Reading a designed interface: a minibinder against a polymerase beta nucleotidyltransferase domain

The target is a polymerase beta nucleotidyltransferase domain-containing protein from Bacillota, and the binder is a 94-residue minibinder.

Target sequence: MNEAENIINEIKEKLIDTINPKAIILFGSTAKNDNDENSDIDLLIIWDGVEDLNNVQRRIKLREIIGFVNKPLDILTYTSDELKQVIKDDRSFTATIIKEGKIIYG
Starting binder sequence: MPSLEEVKKKAEKVAEKVSEIVGGKPELKVEREEPIKGEPVEVEDPNYLEIDDPENNVSAVLYKQRIGNKLYVHGYMFLDGYPVKLRIRLRLKQ

Backbone model:
Amino acid sequence: MNEAENIINEIKEKLIDTINPKAIILFGSTAKNDNDENSDIDLLIIWDGVEDLNNVQRRIKLREIIGFVNKPLDILTYTSDELKQVIKDDRSFTATIIKEGKIIYG
Amino acid sequence: MPSLEEVKKKAEKVAEKVSEIVGGKPELKVEREEPIKGEPVEVEDPNYLEIDDPENNVSAVLYKQRIGNKLYVHGYMFLDGYPVKLRIRLRLKQ
Repeated sequence: MNEAENIINEIKEKLIDTINPKAIILFGSTAKNDNDENSDIDLLIIWDGVEDLNNVQRRIKLREIIGFVNKPLDILTYTSDELKQVIKDDRSFTATIIKEGKIIYG
Repeated sequence: MPSLEEVKKKAEKVAEKVSEIVGGKPELKVEREEPIKGEPVEVEDPNYLEIDDPENNVSAVLYKQRIGNKLYVHGYMFLDGYPVKLRIRLRLKQ
């Protein structure tokens, strides 16, 4: 067990309790257990139903919900429709996240 | 959609502006996401740093996260309406 796992669980609980996203995917070095103490926590959050926010505004809102964490945290988010669009190229960055990431909720 | 070379050049300008504002020596990483076009937004959160550089036609909305003597800056530069993800790390003076 390590501090990254504890932080990830805290983030997961906050998001479930507030927005109940469609999915949370852990990616990057932490998902592959290649992380060190300087590695980012990298999360992709699939979140539908926020009617007036664009993608950037949703990322800002997610950081507001999560609050401070004591590791560098990187947030990506898509709605289900946005996800369909970005993964049309199966070699895209996001398609790689879906194939290689660890689904931790959803 | 902007070219990778243009993105890197503009991102370096944003990192210079961040360094001028917060101090320290920046270490920049640029990640180009798939283009989902977004609009620049105003943010009313003190944890965010807003960069506006009209001379270079770039703006940015960046989240600041201080951990120890390092500042981790994550966010988006807006270039022709496209958000480009930036990661900037700075070592603060003790």

Every structure and every outcome described here is a model's prediction; nothing has been measured in the laboratory.

The site on the target mixes three kinds of surface. Asp40, Asp42 and Asp74 form an acidic patch. Val56, Ile60, Leu76, Tyr78, Val86 and Phe93 offer greasy or aromatic surface, with Arg59, Arg63 and Arg91 among them. A loop from Phe68 to Pro72 runs along one edge. The starting binder meets this site with its strands and the loop after strand 1. Each candidate below changes the current lead, and replaces it only if predicted to bind better.

The first candidate carries two substitutions in the loop after strand 1: glutamate 33 to valine and glutamate 34 to arginine. Glu33 forms a salt bridge with the target's Arg59 and packs on Leu76. Glu34 lies against Val86, Ser92 and Phe93, and its side chain hydrogen-bonds to Ser92, Thr94 and the backbone of Phe93 and Thr94. The binder's predicted grip on the target is loosened, so the starting design remains the lead. The model settles on no reliable placement for the new side chains. A likely factor is that valine cannot form the salt bridge that glutamate made.

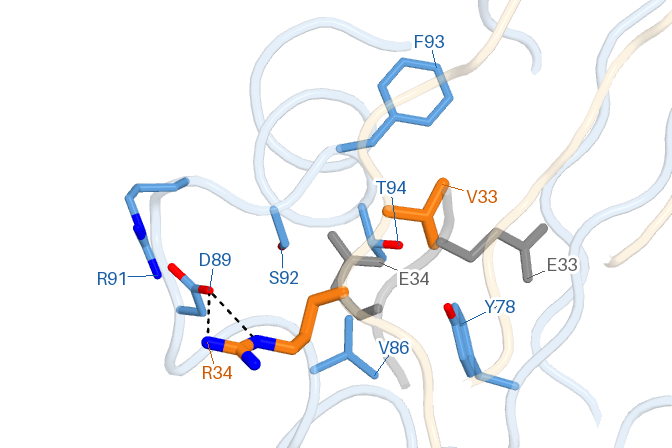
Glutamate 33 to valine and glutamate 34 to arginine, old side chains gray and new ones orange, near the target's Tyr78, Val86, Asp89, Arg91, Ser92, Phe93 and Thr94 in blue. In every panel, a dashed line is a polar contact in that particular model; only those that persist from model to model count as bonds in the text.

Next come glutamate 31 to tyrosine, in strand 1, and glycine 38 to serine, in the following loop. Glu31 sits near the target's Asp74, a like charge, and Gly38 only grazes Asn54. Think of this pair as a predicted upgrade to binding; it becomes the current lead. Tyr31 finds no steady partner, but Ser38 packs on Asn54 and Val56, and the backbone of Glu39 gains a hydrogen bond to Asn54. Removing the repulsion near Asp74 may also help, though the two effects cannot be separated.

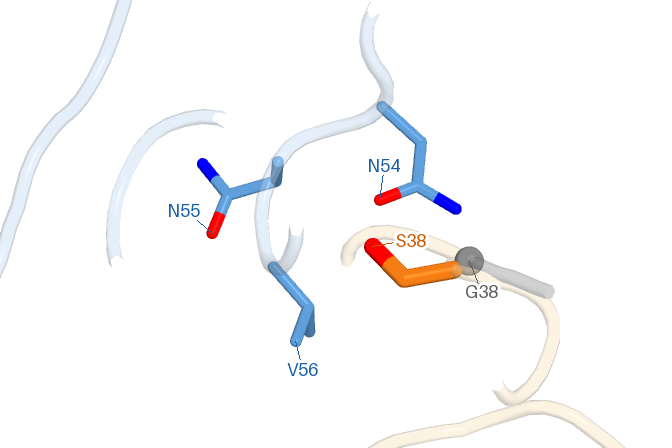
Glycine 38 to serine, beside the target's Asn54, Asn55 and Val56.

The next candidate combines tyrosine 48 to serine in strand 2 with arginine 87 to glutamate and arginine 89 to alanine in strand 5. Tyr48 packs on the target's Ile60. Both arginines form salt bridges with Asp40, and Arg89 also hydrogen-bonds to the backbone of Asn38. In this model, the trio appears to leave the binder far worse at binding the target, and the lead stands. No dependable new contacts can be read. Placing a negative charge opposite Asp40 probably contributes.

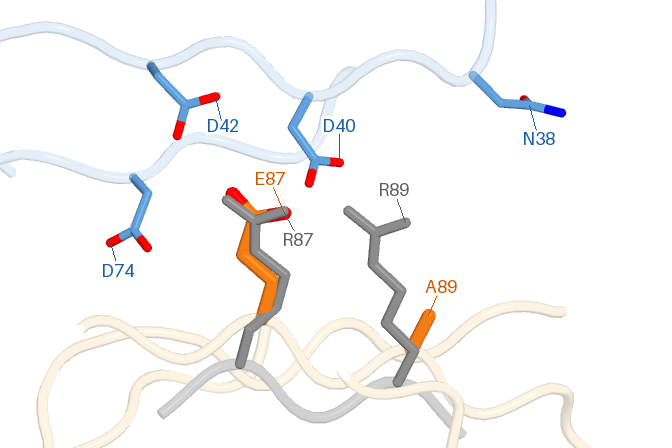
Arginine 87 to glutamate and arginine 89 to alanine, near the target's Asn38, Asp40, Asp42 and Asp74.

Now the binder is altered by a single substitution in strand 4, histidine 74 to leucine. His74 hydrogen-bonds to the target's Asp40 and the backbone of Leu73, and packs on Pro72 and Asp74. The predicted grip is loosened, and the lead is unchanged. Leu74 merely brushes Arg63 and Leu73. Tyr31 gains a hydrogen bond to Asp40 and Lys85 packs on Asp74, but Lys85 leaves Leu76 and Arg89 loses its salt bridge with Asp40. Leucine's side chain cannot hydrogen-bond, which plausibly explains part of the loss.

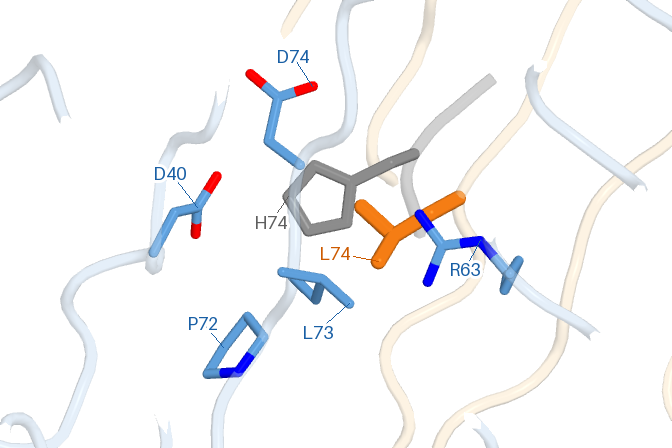
Histidine 74 to leucine, near the target's Asp40, Arg63, Pro72, Leu73 and Asp74.

Another candidate pairs glutamate 33 to aspartate with tyrosine 76 to leucine, in strand 4. In the current lead, Glu33 forms a salt bridge with the target's Arg59 and packs on Phe93, while Tyr76 packs on Arg59 and hydrogen-bonds to it. Think of the pair as a neutral edit for predicted binding; it is not carried forward. Asp33 hydrogen-bonds to Tyr78, Thr94 and the backbone of Thr94, and still packs on Phe93. The binder's new leucine keeps its packing on Arg59. Meanwhile Glu34 loses its hydrogen bonds to Ser92 and to the backbone of Phe93 and Thr94, and comes close to like-charged Asp89. Gains and losses may simply offset.

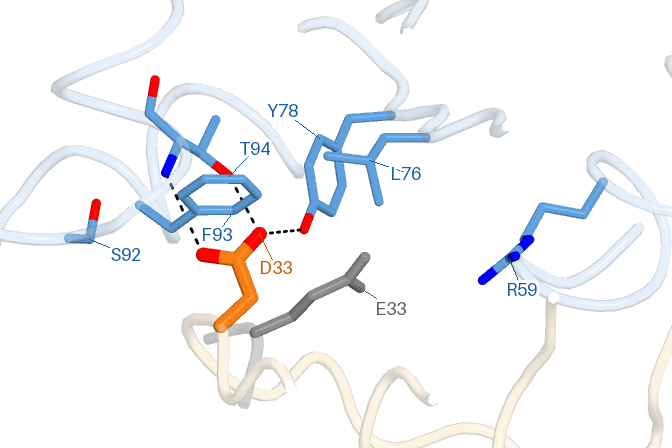
Glutamate 33 to aspartate, near the target's Arg59, Leu76, Tyr78, Ser92, Phe93 and Thr94.

Glutamate 34 to tyrosine is tested alone. Glu34 has the same packing and hydrogen bonds around Val86 and Ser92 to Thr94 as in the starting design. In this model, the substitution appears to leave the binder no better or worse at binding the target, and the lead stays. Tyr34 touches Val86 and Asp89 only lightly. Tyr31 now packs on Phe93, and Glu33 hydrogen-bonds to Tyr78 and the backbone of Thr94, but Glu33 gives up Arg59, Ser38 leaves Val56 and His74 loses its hydrogen bond to Asp40. Neighboring residues seem to make up for what Glu34 did.

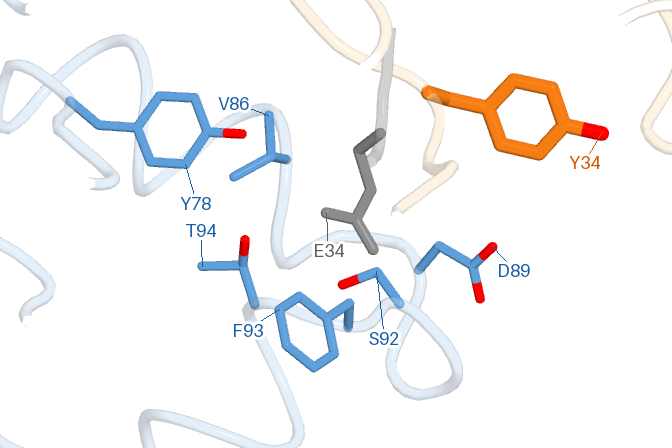
Glutamate 34 to tyrosine, near the target's Tyr78, Val86, Asp89, Ser92, Phe93 and Thr94.

The binder is next altered by lysine 8 to leucine in helix 1, serine 38 to glycine, and histidine 74 to leucine. Lys8 has no steady contact; Ser38 packs on the target's Asn54 and Val56; His74 makes the contacts with Asp40, Pro72, Leu73 and Asp74 described earlier. The predicted grip is greatly loosened, and the lead survives. Leu8 touches nothing steadily, Gly38 only grazes Asn54, and Leu74 again just brushes Arg63 and Leu73. Glu39's backbone bond to Asn54, Val43's packing on Ile60 and Lys85's packing on Leu76 all vanish. Less side-chain contact is a reasonable explanation, but the shares cannot be divided.

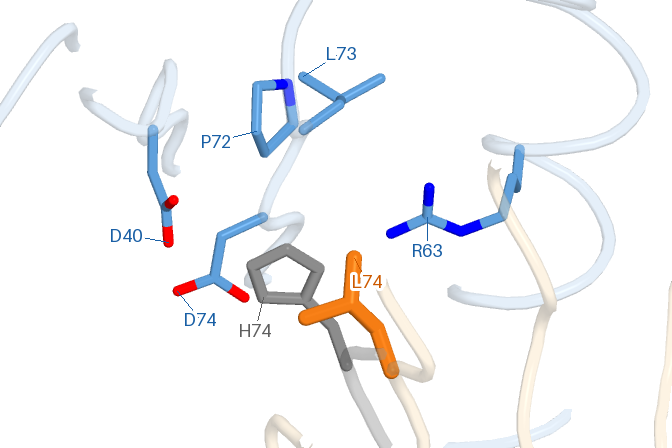
Histidine 74 to leucine, near the target's Asp40, Arg63, Pro72, Leu73 and Asp74.

The next candidate has glutamate 50 to valine in strand 2, leucine 79 to isoleucine in strand 4, and proline 83 to leucine in strand 5. Only Pro83 touches the target, packing on Val56. Think of the set as a predicted upgrade to binding; it becomes the current lead. Leu83 packs on Leu76 and Phe93, Tyr31 also reaches Phe93, and Arg32 forms a salt bridge with Asp89, despite lying near Arg91. In exchange, Glu33 loses its salt bridge with Arg59, and Glu34 loses Val86 and its bond to Ser92. Leucine's greasy side chain suits Leu76 and Phe93, a likely but unisolated benefit.

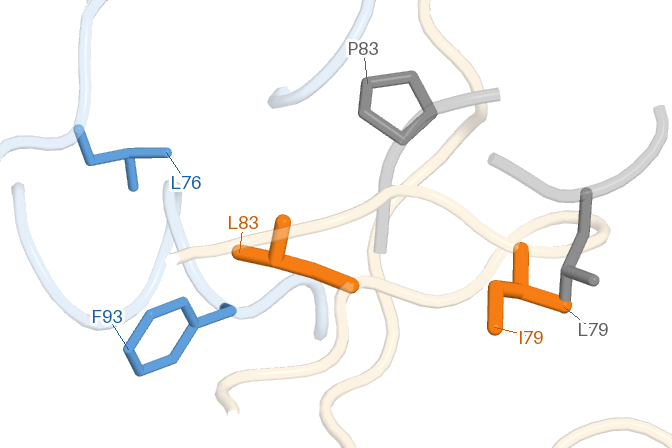
Proline 83 to leucine and leucine 79 to isoleucine, with the target's Leu76 and Phe93.

Glutamate 33 to leucine now joins tyrosine 63 to glutamine, in strand 3. In this lead, Glu33 hydrogen-bonds to the target's Tyr78, Thr94 and the backbone of Phe93 and Thr94, and packs on Val86 and Thr94; Tyr63 packs on Arg63. In this model, the pair appears to leave the binder worse at binding the target, and it is dropped. Leu33 packs only on Phe93, Gln63 still covers Arg63, and Arg32 loses its salt bridge with Asp89. Leucine cannot replace glutamate's hydrogen bonds, a probable cost.

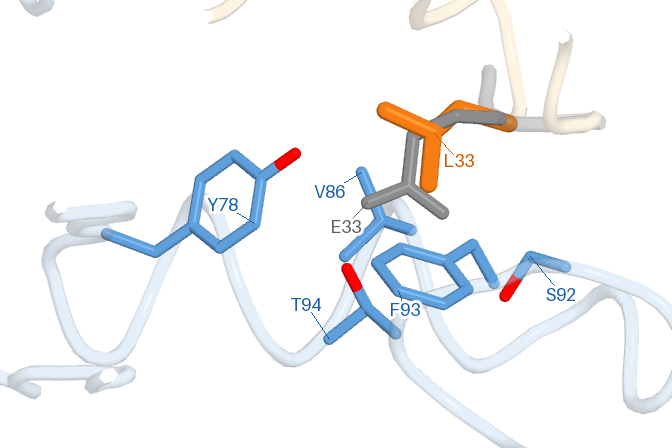
Glutamate 33 to leucine, near the target's Tyr78, Val86, Ser92, Phe93 and Thr94.

The binder is then altered by tyrosine 63 to lysine alone, at the position packing on the target's Arg63. Its predicted grip is loosened, and the lead holds. Lys63 still packs on Arg63, and Tyr48 joins it there, but the backbone of Pro35 loses a hydrogen bond to Gln85. Setting one positive charge against another is the likeliest problem.

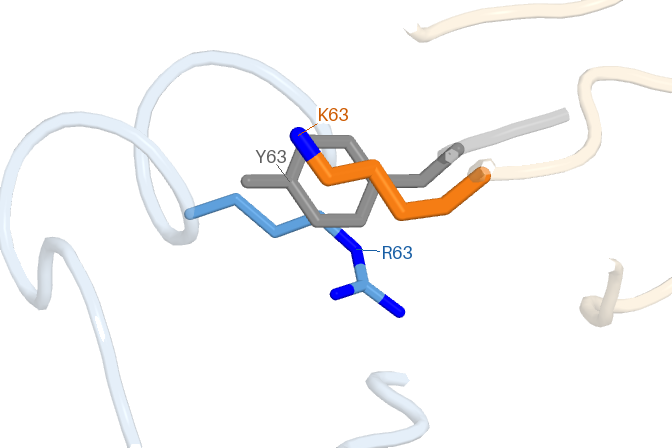
Tyrosine 63 to lysine, beside the target's Arg63.

Glutamate 42 to lysine, in a loop, comes together with histidine 74 to leucine. Glu42 has no steady contact, while His74 now packs on the target's Pro72 and Asp74 and hydrogen-bonds to Asp74. Think of the pair as a predicted upgrade to binding; it becomes the current lead. Leu74 packs on Pro72, Arg87 adds packing on Asp40, and Lys42 touches nothing steadily. The same leucine fared poorly in an earlier background, and the contacts do not settle whether the new surroundings or Lys42 make the difference.

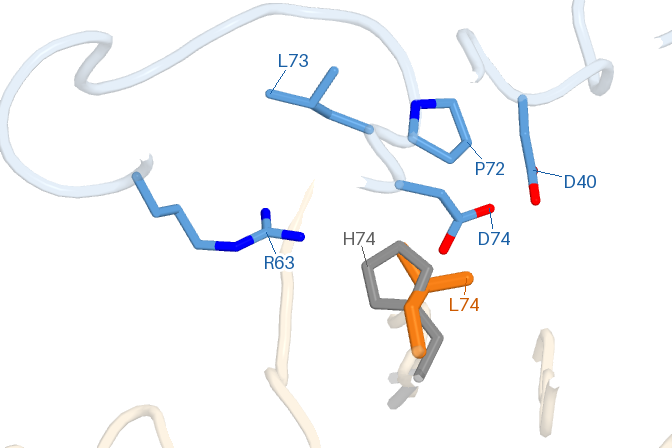
Histidine 74 to leucine, near the target's Asp40, Arg63, Pro72, Leu73 and Asp74.

The next candidate changes tyrosine 48 to glutamate, valine 61 to tyrosine and tyrosine 63 to aspartate. The old residues pack on the target's Ile60, Val56 and Arg63, respectively. In this model, the trio appears to leave the binder far worse at binding the target, and the lead stays. Yet Glu48 still packs on Ile60, Tyr61 packs on Val56 and Arg59 with a backbone hydrogen bond to Arg59, and Asp63 forms a salt bridge with Arg63. Gln65, however, loses its hydrogen bonds to the backbone of Val69 and Lys71 and its packing on Pro72. That lost polar anchoring may outweigh the new salt bridge.

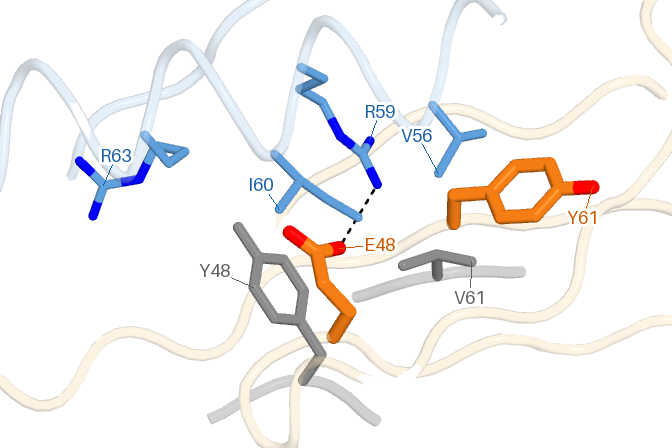
Valine 61 to tyrosine and tyrosine 48 to glutamate, near the target's Val56, Arg59, Ile60 and Arg63.

The binder is altered by isoleucine 51 to valine in strand 2, glycine 68 to glutamate in a loop, and methionine 77 to phenylalanine in strand 4. None of the old residues touches the target steadily. The predicted grip is tightened, and this candidate becomes the current lead. Glu68 grazes Asn70, Tyr48 adds packing on Arg63, and Leu74 leaves Pro72; Val51 and Phe77 stay clear of the target. These small shifts do not explain the gain.

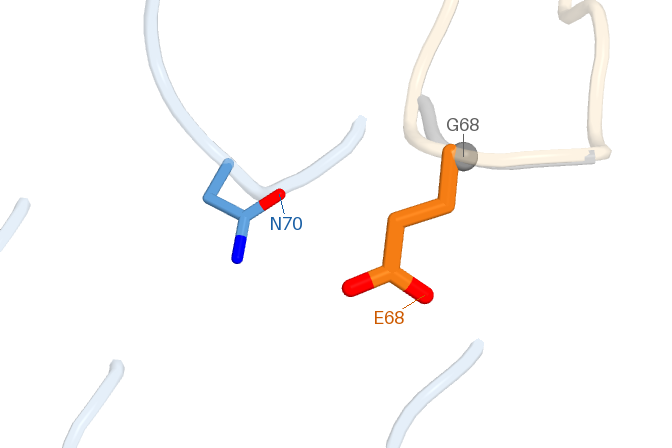
Glycine 68 to glutamate, beside the target's Asn70.

Three substitutions follow: glutamate 33 to lysine, glutamate 39 to arginine and tyrosine 76 to arginine. Glu33 keeps its hydrogen bonds around the target's Tyr78, Phe93 and Thr94; Glu39 grazes Asn54; Tyr76 hydrogen-bonds to Asp42, packs on Asp74, Ile75 and Leu76, and makes a backbone hydrogen bond to Arg59. Think of the set as a predicted downgrade to binding; the lead remains. Arg76 forms salt bridges with Asp42 and Asp74, and Glu34 picks up hydrogen bonds to Tyr78 and the backbone of Phe93 and Thr94. But Lys33, packed on Ser92, sits near like-charged Arg91, and Arg32 loses Asp89. The repulsion at Lys33 is a plausible cost.

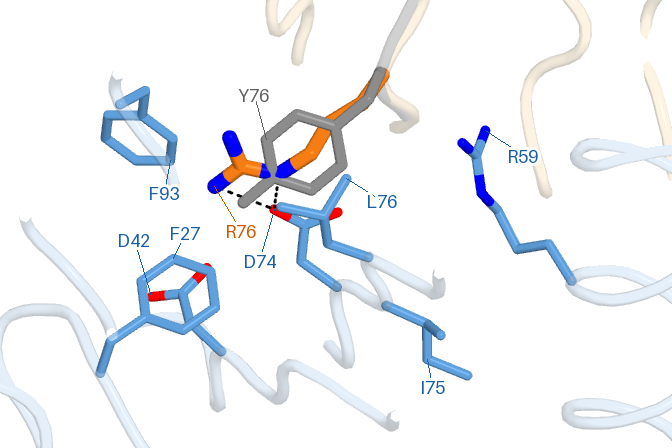
Tyrosine 76 to arginine, near the target's Phe27, Asp42, Arg59, Asp74, Ile75, Leu76 and Phe93.

Next are glutamate 33 to methionine, isoleucine 36 to valine in the same loop, and leucine 74 to isoleucine. Glu33 holds the hydrogen bonds just described, Ile36 packs on the target's Tyr78, Glu82 and Val86, and Leu74 packs on Asp74. In this model, the trio appears to leave the binder far worse at binding the target, and it is not kept. Met33 packs on Tyr78 and Val86, Val36 on Asn55, Tyr78 and Glu82, and Ile74 on Pro72 and Leu73, while Phe78 leaves Tyr78. Packing persists, so glutamate's missing hydrogen bonds are the likelier loss.

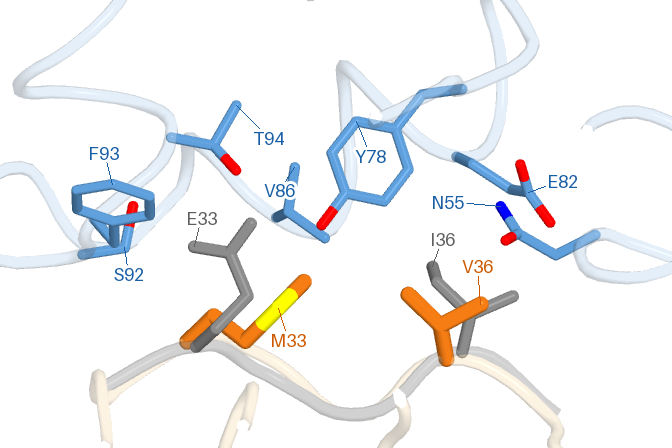
Glutamate 33 to methionine and isoleucine 36 to valine, near the target's Asn55, Tyr78, Glu82, Val86, Ser92, Phe93 and Thr94.

The binder is altered by arginine 32 to asparagine, in strand 1, and lysine 85 to histidine, in strand 5. Arg32 forms a salt bridge with the target's Asp89, lies near Arg91 and shares a backbone-to-backbone hydrogen bond with Phe93. Lys85 forms salt bridges with Asp40, Asp42 and Asp74. The predicted grip is greatly loosened, and the lead stands. Asn32 keeps only the backbone bond, and His85 packs on Leu76 instead. New packing by Tyr76, Phe78 and Leu83 does not compensate. Losing salt bridges to the acidic residues is the probable reason.

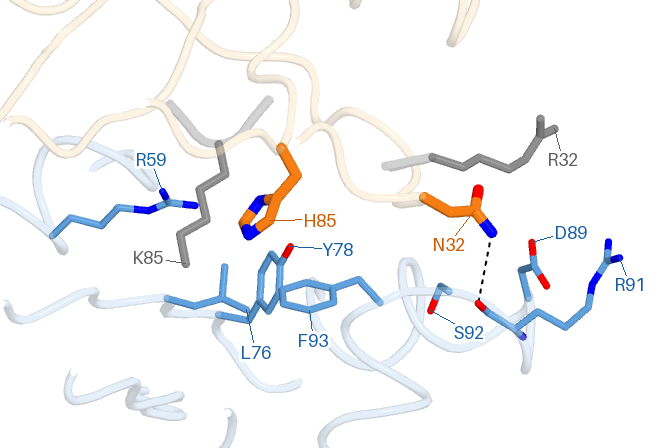
Lysine 85 to histidine and arginine 32 to asparagine, near the target's Arg59, Leu76, Tyr78, Asp89, Arg91, Ser92 and Phe93.

Leucine 74 to valine is tried by itself, where Leu74 packs on the target's Asp74. Think of it as a predicted downgrade to binding; the lead is retained. Val74 still packs on Asp74, and the only other change is that Glu34 leaves Gln85. Valine's smaller side chain may fill the space less well, but the contacts explain little.

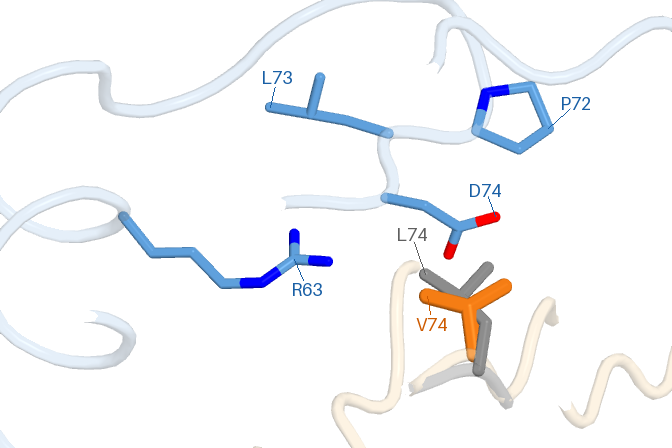
Leucine 74 to valine, near the target's Arg63, Pro72, Leu73 and Asp74.

Glutamate 34 to glycine also stands alone. By this stage Glu34 only packs on the target's Gln85. In this model, the substitution appears to leave the binder better at binding the target, and it becomes the current lead. Gly34 lightly touches Val86, while Leu74 regains Pro72 and Tyr76 packs on Phe27. With so little contact left to lose, removing the charged side chain may let its neighbors settle better.

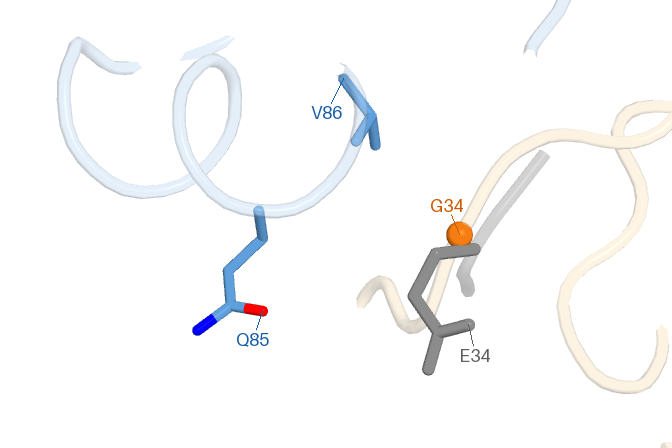
Glutamate 34 to glycine, near the target's Gln85 and Val86.

The binder is altered by isoleucine 67 to phenylalanine in strand 3, leucine 83 to alanine, and arginine 89 to lysine. Ile67 packs on the target's Asn70, Lys71 and Pro72, Leu83 on Leu76 and Phe93, and Arg89 hydrogen-bonds to Asn38. The predicted grip is kept about as it was, so the lead does not change. Phe67 adds contact with Phe68, Ala83 barely meets Phe93, and Lys89 keeps its bond to Asn38. Tyr76 reaches Phe93 and Phe78 reaches Leu76, but Lys70 loses Asn38. Extra aromatic packing may balance the smaller side chain at 83.

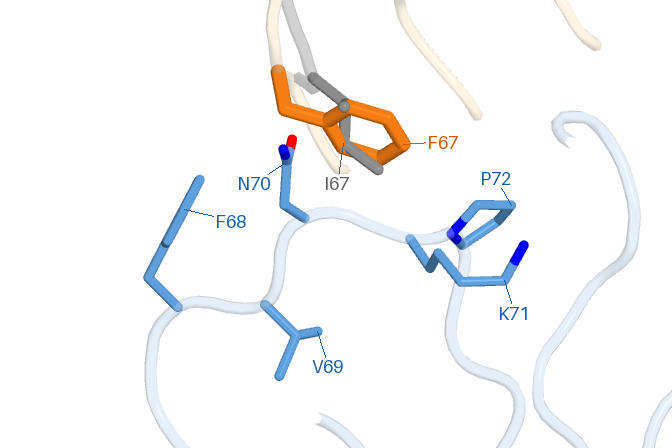
Isoleucine 67 to phenylalanine, near the target's Phe68, Val69, Asn70, Lys71 and Pro72.

The best design overall is therefore the one with glycine 34, which is predicted to bind far better than the starting design.

Final binder sequence: MPSLEEVKKKAEKVAEKVSEIVGGKPELKVYREGPIKSEPVKVEDPNYLVVDDPENNVSAVLYKQRIENKLYVLGYFFIDGYLVKLRIRLRLKQ

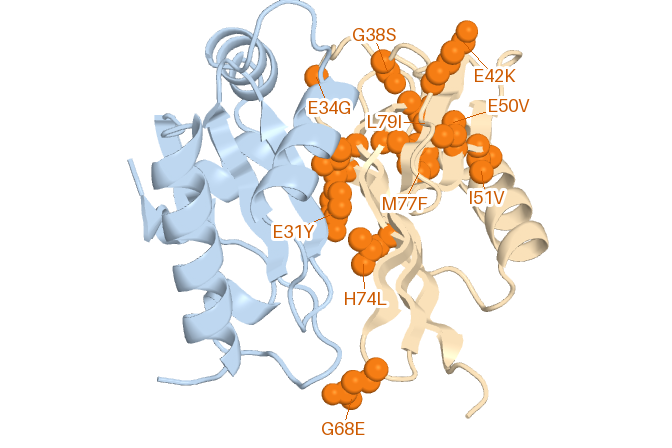
The whole final complex, target pale blue and binder pale orange, with the side chains that differ from the start as orange spheres.

What does this target want from a binder? The predictions favor positive charge facing Asp40, Asp42 and Asp74: lysine at 85 and arginine at 87, with arginine or lysine at 89. Candidates that remove or reverse these charges fare badly, though always alongside other changes. Arginine at 32 can pair with Asp89.

In the loop after strand 1, position 33 favors an acid that hydrogen-bonds around Tyr78, Phe93 and Thr94. Valine, leucine, lysine and methionine all appear in weaker candidates, while aspartate appears in a neutral one; none was tested alone. Position 34 is different: tyrosine is neutral and glycine helps, each on its own, so a large side chain is not needed there.

Tyrosine suits position 63, against Arg63; lysine alone is worse there, and glutamine and aspartate appear only in weaker combinations. Glutamine 65, never varied, holds the backbone of the loop from Val69 to Leu73, and isoleucine or phenylalanine at 67 can pack beside it. Tyrosine 76 bridges polar and greasy surface, though leucine there was tolerated in one pairing.

Leucine at 74 depends on its background: it was worse alone in an early lead, yet part of a later improvement, after which valine was worse. Leucine at 83 suits Leu76 and Phe93, but alanine was tolerated in combination. Above all, the predictions advise against adding negative charge near the aspartates, setting positive charge against Arg63 or Arg91, or trading the hydrogen bonds of glutamate 33 for grease alone.